User: The target, prophage Lp1 protein 31 from Lactobacillaceae, offers binders an exposed tyrosine on a helix, ringed by greasy side chains and, further out, acidic ones. A 77-residue minibinder is modelled against it. The sequences are:

Target: MTKYIKTGTTEFEQFDGSDEMIGKYDIDPEQIGEGMPMYQLETLKGTIQIFIGDWIATGVEGEHWPVKDEIFQKTYKKLPVIPYSVAKYIEEVKRGETDLDQGEINIYGAIYGALDWDQASCKESDWIQAHSDEFARAWLDGYEVAEVEE
Starting design: SSFGMSSERMKRVLEVMLRVHEIEGDVDEMARFLKKWIRRRGLSPEEIREEMLEIAVEQDNEEWREAAEEIYVRLLQ

This is the structural model for those sequences.
């Protein structure tokens, strides 16, 4: 049996029952009886009940589906949060905008460029050396940019 | 070069590459790159092996020791 890995990323937001999220995801807070509303989320397979604490996934086509918190915790990892300057370096290397050769546009070439070939400033080089696991994940999986530059 | 790369700089670069290797796991890509690095800096496959093994011992990391030996075989090709 051949295993495959999905490309791209999935966006998640934990449903809190707020009017903001109800509006954002066009959730129907259908009231049945006297208890808490039965929140309904539209998915590709029809309308599915969603509970406070569930996660709303958003796919590459803008589609939504619910994921229980227990399943979410076992299945997904948050993207690394990196400084803007490191993000810029990653994109410059990937776009071929450095002195690295074509065969060096890979994670090992990016490390070399930052640490030994002056393709990054001391700030980026120091960060990459100190956060090498996060740098690797950012290169391979994608990233979010930190709100405050480090 | 008139002066080879310091052992400290070589260690920093190789340690970061070994950490990434645990995530990526592509021995052939790493070896292909290291061949270019050896040529540019006047290093030797033996220097790379020795330094990677020292790092693996210091970090008590058997996977890195195994990677160092596998990389060395590739560097000699």

What holds the two together?

Model: That tyrosine is the target's Tyr108. On the binder's helix 1, Met17 packs against it and Ile111, while Val16 and Val20 cover neighbouring nonpolar surface. From helix 2, Met30 and Phe33 also reach Tyr108. At the edge, binder Arg9 and Arg41 pair with the target's Asp116, and Arg40 pairs with Asp101 and Glu104. All of this, structures and rankings alike, was worked out by computation at the interface; no experiment was done.

User: Trial 1 is H21V/E29L/M30D. What happens around Tyr108?

Model: In the starting design, His21 on helix 1 only grazes Tyr108. Glu29 and Met30, on helix 2, both pack on it, and Glu29 also reaches Asn106. The trio ranks far worse, so the start remains the best design so far. The new side chains have no reliable modelled placement. One plausible contributor is Asp30, which puts a charge where a nonpolar side chain had met an aromatic ring.

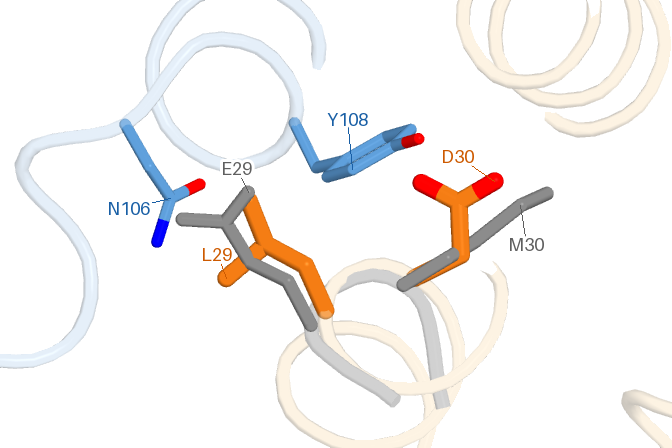
E29L and M30D laid onto the earlier design's pose, with the old side chains gray, the new ones orange and the target's Asn106 and Tyr108 blue. In every panel, a dashed line is a polar contact in that particular model; the text counts only contacts that most of the models share.

User: Trial 2 is F33Y/R41L, both on helix 2. Does a hydroxyl fit at 33?

Model: Phe33 packs on the target's Glu104, Tyr108, Gly109 and Tyr112. Arg41 forms a salt bridge with Asp116, hydrogen-bonds to its backbone and packs on Trp117. The pair ranks worse and is dropped. No dependable pose shows what replaces those contacts, but leucine cannot form arginine's salt bridge, which may be part of the cost. The tyrosine's share is unresolved.

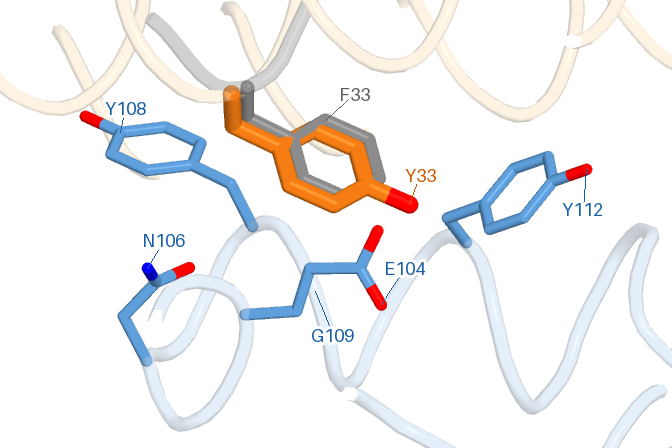
F33Y beside the target's Glu104, Asn106, Tyr108, Gly109 and Tyr112.

User: Trial 3 keeps Arg41 and tries V16L/F33Y. Is a slightly larger aliphatic tolerated on helix 1?

Model: Val16 sits against the target's Ile111, Leu115 and Gln129, and Phe33 has the contacts just described. This combination ranks far worse; the best design so far is still the start. Neither new side chain can be placed with confidence. Perhaps leucine's extra bulk crowds a spot that valine fills, though the tyrosine is changed at the same time.

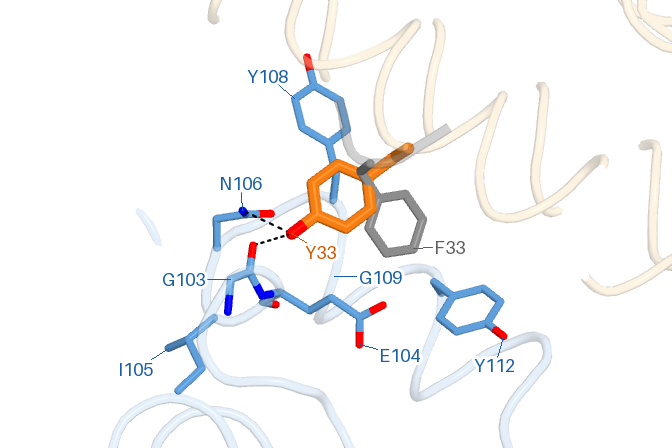
F33Y with the target's Gly103, Glu104, Ile105, Asn106, Tyr108, Gly109 and Tyr112.

User: Trial 4 moves to the edge of helix 1 with R9N/R19K. What if the charge opposite Asp116 goes?

Model: Arg9 packs on the target's Asp116 and forms a salt bridge with it; Arg19 brushes Ser132 and Asp133. The double substitution ranks about the same, and is not carried forward. Asn9 keeps a hydrogen bond to Asp116, and Lys19 now packs on Ser132. A polar contact may partly stand in for the lost ion pair.

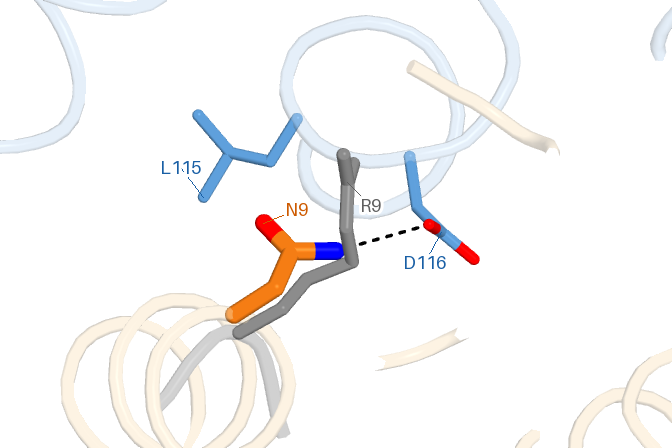
R9N near the target's Leu115 and Asp116.

User: Trial 5 is V16K/D26H. Could a lysine work at position 16?

Model: Val16 covers the target's Ile111, Leu115 and Gln129, while Asp26, in the loop between the first two helices, lightly touches Tyr108. Together the changes rank worse, leaving the start in place. There is no trustworthy pose for either newcomer. A likely reason is that lysine's charge is poorly matched to the isoleucine and leucine there.

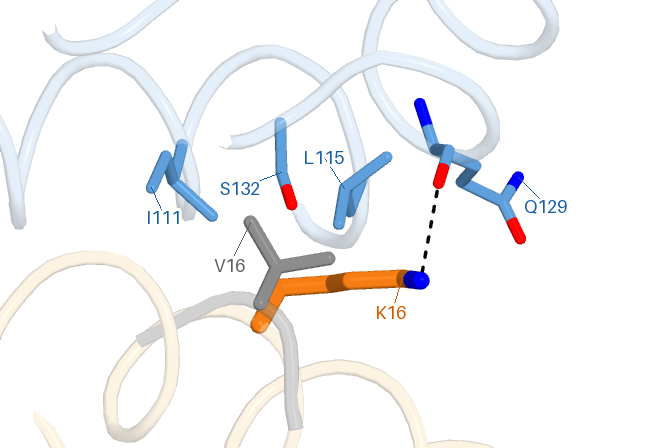
V16K with the target's Ile111, Leu115, Gln129 and Ser132.

User: Trial 6 is M17G/D26W. It removes a side chain on helix 1 and adds a large one in the loop. How does that balance?

Model: Met17 packs on the target's Tyr108 and Ile111, and Asp26 makes only its light touch on Tyr108. The result ranks far worse and is set aside. The modelled interface is too uncertain to show new contacts. Glycine has no side chain to fill methionine's place, which probably hurts; the tryptophan's effect cannot be separated.

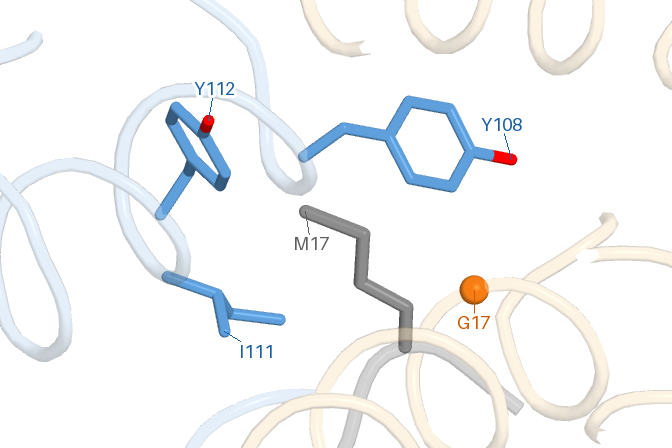
M17G beside the target's Tyr108, Ile111 and Tyr112.

User: Trial 7, M17I/M30G, keeps position 17 nonpolar but strips position 30. Is that enough?

Model: Both methionines pack on the target's Tyr108, and Met17 also covers Ile111. The pair ranks worse, so it goes no further. Ile17 still packs on Tyr108 but no longer on Ile111, and Gly30 just skims the tyrosine. Nearby, Val20 gains Tyr108 but loses Ala136, Phe33 loses Glu104, and Glu29 gains a hydrogen bond to Asn106. Reduced nonpolar contact is the simplest explanation.

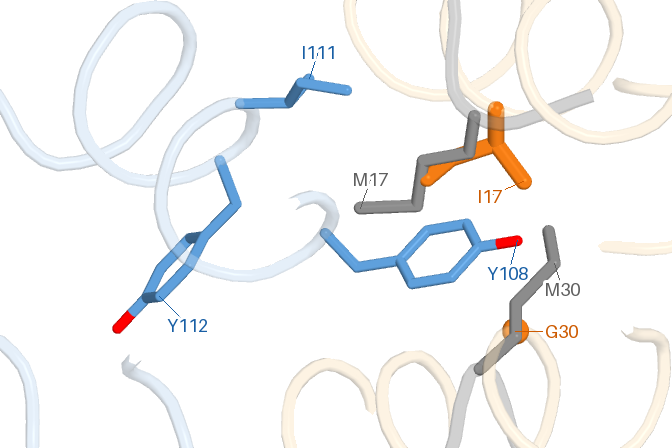
M17I and M30G around the target's Tyr108, Ile111 and Tyr112.

User: Trial 8 is M17R/D26L. Arginine is long, so might it still cover Tyr108?

Model: Met17's partners are the target's Tyr108 and Ile111; Asp26 has only its slight Tyr108 contact. This version ranks far worse, and the start stays on top. Neither replacement settles into a believable position. Arginine's charge probably suits this largely nonpolar patch badly, although D26L changes too.

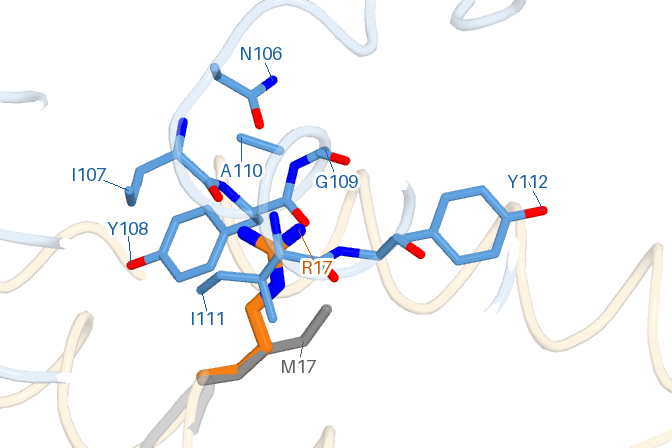
M17R laid onto the earlier design's pose, with the target's Asn106, Ile107, Tyr108, Gly109, Ala110, Ile111 and Tyr112.

User: Trial 9 is R9Y/F33L. What does leucine do where phenylalanine was?

Model: Arg9 pairs with the target's Asp116, and Phe33 packs on Glu104, Tyr108, Gly109 and Tyr112. The design ranks about the same and is not adopted. Leu33 keeps all four of those contacts. Tyr9 hydrogen-bonds to Asp116 and to the backbone of Leu115, but Met17 loses Tyr108 and Arg41 loses its bond to Asp116's backbone. Gains and losses may roughly cancel.

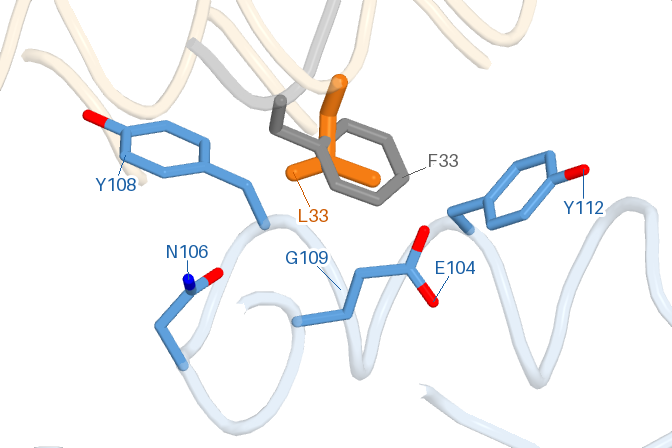
F33L with the target's Glu104, Asn106, Tyr108, Gly109 and Tyr112.

User: Trial 10 is R9D/R19K/E29A. Asp9 would face Asp116, acid to acid. How does that turn out?

Model: Arg9 holds the target's Asp116, Arg19 grazes Ser132 and Asp133, and Glu29 packs on Asn106 and Tyr108. The trio ranks about the same, so the start is kept. Asp9 has no steady target contact, Lys19 grazes the same two residues, and Ala29 retains Tyr108 only. Elsewhere, binder Lys36 gains a salt bridge with the target's Asp101, which might offset what is lost.

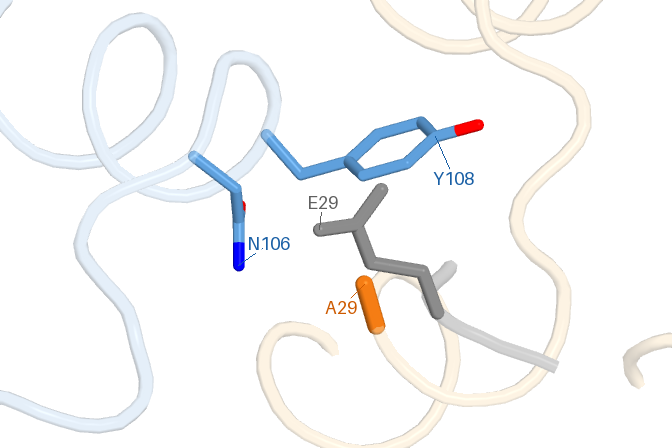
E29A near the target's Asn106 and Tyr108.

User: Trial 11 puts leucine at two helix 2 positions, M30L/F33L. What changes?

Model: Met30 packs on the target's Tyr108; Phe33 packs on Glu104, Tyr108, Gly109 and Tyr112. This pair ranks better and becomes the best design so far, so both leucines are carried forward. They keep every one of those contacts, while Met17 adds Tyr112 and Val20 adds Ser132. Leucine seems to preserve the nonpolar cover while letting neighbours pack more fully, but the two substitutions share the credit.

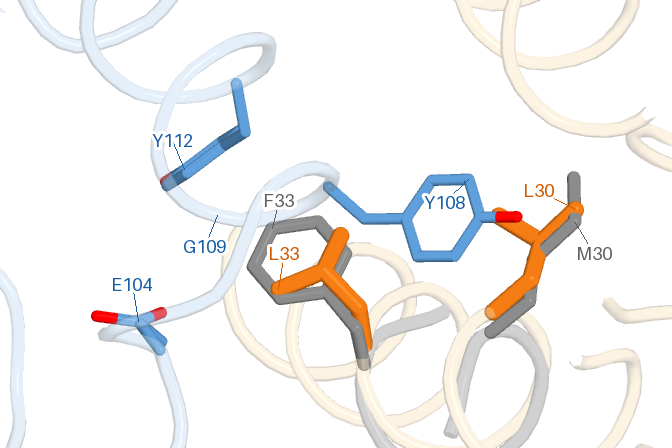
M30L and F33L with the target's Glu104, Tyr108, Gly109 and Tyr112.

User: From that new design, trial 12 is D26G/W37M. Does the tryptophan matter?

Model: Trp37, on helix 2, packs on the target's Tyr112 and hydrogen-bonds to Asp116; Asp26 lightly touches Tyr108. The change ranks about the same and is not kept. Met37 still packs on Tyr112 but cannot make a side-chain hydrogen bond like tryptophan's. Arg40 loses its salt bridges with Asp101 and Glu104, whereas the backbones of His21 and Gly25 gain hydrogen bonds to Tyr108, a possible compensation.

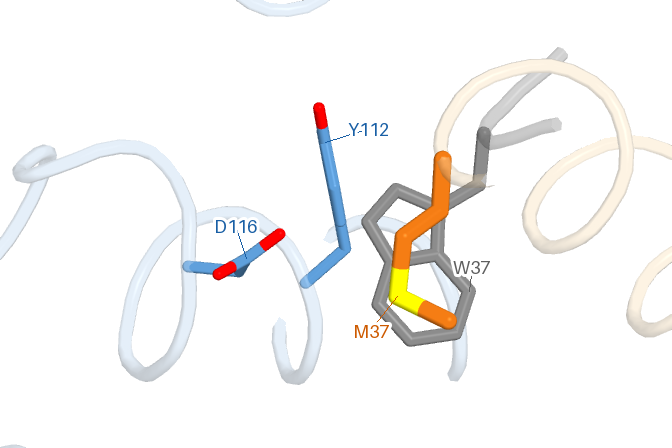
W37M with the target's Tyr112 and Asp116.

User: Trial 13 returns to helix 1 with R9Y/V16L/R19H. Does leucine at 16 fare differently in this background?

Model: Arg9 still pairs with the target's Asp116, Val16 packs on Ile111, Leu115 and Gln129, and Arg19 grazes Ser132. The triple ranks far worse; the design with the two leucines stands. The model gives no firm position for any of the three. As in trial 3, added bulk at 16 is a reasonable suspect, but not an isolated one.

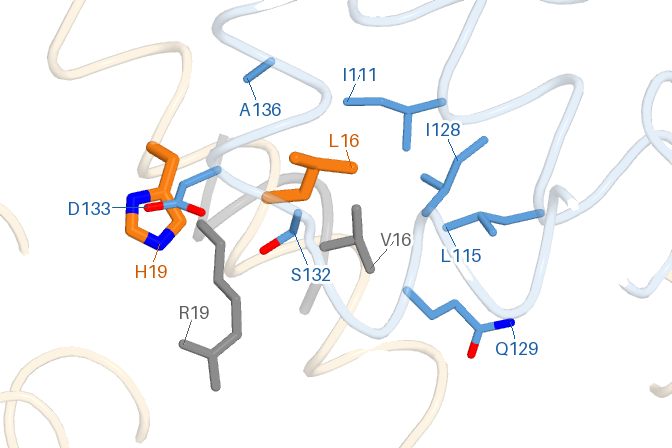
V16L and R19H with the target's Ile111, Leu115, Ile128, Gln129, Ser132, Asp133 and Ala136.

User: Trial 14 is R9L/M17I/R41Q. Two arginines near Asp116 go at once. What follows?

Model: Arg9 and Arg41 each form a salt bridge with the target's Asp116, and Arg41 also bonds to its backbone. Met17 packs on Tyr108, Ile111 and Tyr112. The outcome ranks far worse, and nothing is carried forward. New contacts cannot be read with any confidence. Losing both positive charges opposite an aspartate likely contributes, alongside whatever Ile17 costs.

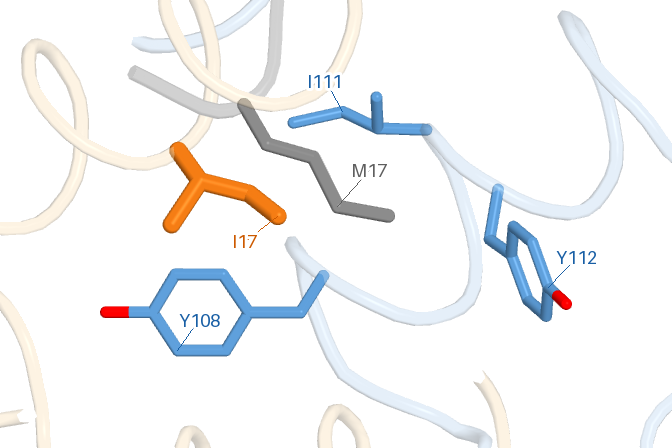
M17I near the target's Tyr108, Ile111 and Tyr112.

User: Trial 15 is E22Q/E24A/E62P. Only one of those sites touches the target, doesn't it?

Model: Yes: Glu24, near the end of helix 1, packs on the target's Ile107 and Tyr108. Glu22 on the same helix and Glu62 on helix 4 have no steady contact. The trio ranks better and is the new best design so far, with all three substitutions kept. Ala24 merely grazes Ile107, Tyr108 and Leu140, while Ile23 newly packs on Arg137. Those contacts don't fully explain the gain, and its source among the three is unknown.

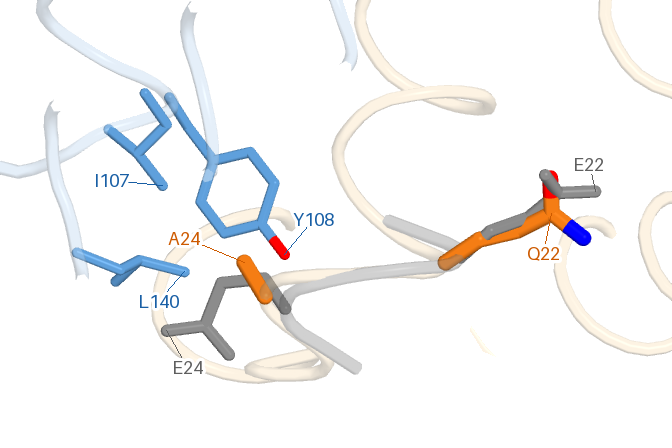
E22Q and E24A with the target's Ile107, Tyr108 and Leu140.

User: Trial 16 is V20Y/H21M/L30I, built on that design. Can the Tyr108 region take a bulkier group?

Model: Val20 packs on the target's Ile107, Ile111, Ser132 and Ala136. His21 packs on and hydrogen-bonds to Tyr108, which Leu30 also covers. The set ranks far worse and is rejected. No replacement has a convincing pose. Tyrosine may simply be too large for valine's place, though the other two changes could matter as well.

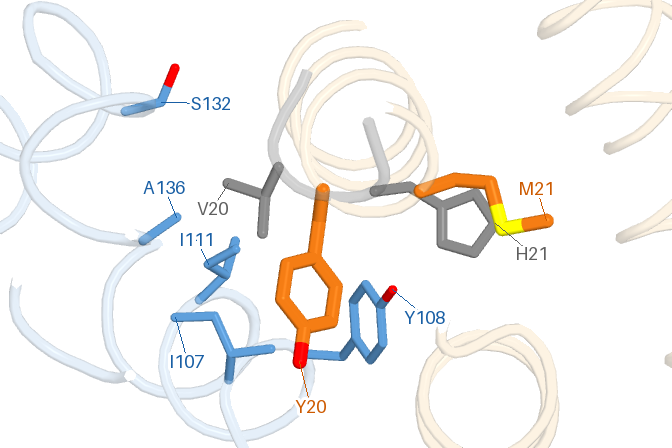
V20Y and H21M laid onto the earlier design's pose, with the target's Ile107, Tyr108, Ile111, Ser132 and Ala136.

User: Which design finishes on top?

Model: The one from trial 15, carrying E22Q/E24A/M30L/F33L/E62P. It ranks far better than the start, and its predicted interface is confident.

Final design: SSFGMSSERMKRVLEVMLRVHQIAGDVDELARLLKKWIRRRGLSPEEIREEMLEIAVEQDNPEWREAAEEIYVRLLQ

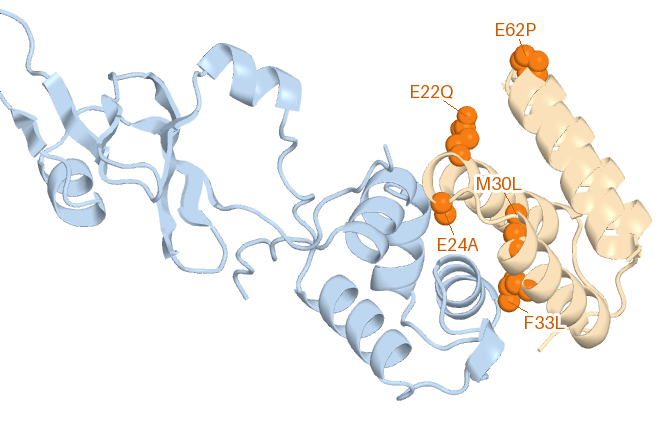
The whole final complex, with the target pale blue, the binder pale orange and the side chains that differ from the start shown as orange spheres.

User: So what does this target want from a binder?

Model: The predictions favor a nonpolar core around the target's Tyr108, Ile111 and Tyr112, with basic side chains at its acidic rim. On helix 1, they favor valine at 16 and 20 and methionine at 17. Leucine or lysine at 16, tyrosine at 20, and glycine, arginine or isoleucine at 17 appear only in combinations that rank lower. On helix 2, leucine suits 30 and 33; aspartate, glycine and isoleucine at 30, and tyrosine at 33, all sit in losing sets.

At the rim, Arg41 looks worth keeping for Asp116, since both trials that replace it rank lower. Arg40 and Lys36 answer Asp101 and Glu104, but were never substituted themselves. Position 9 seems more forgiving: asparagine, aspartate and tyrosine each appear in a design that ranks level. Trp37 may be replaceable too, as methionine there ranks level alongside D26G.

What the predictions advise against is charge or excess bulk in the core, and gaps beneath Tyr108. Because every trial combines substitutions, these are leanings rather than proofs for single residues, and whether the final design binds at all remains unknown.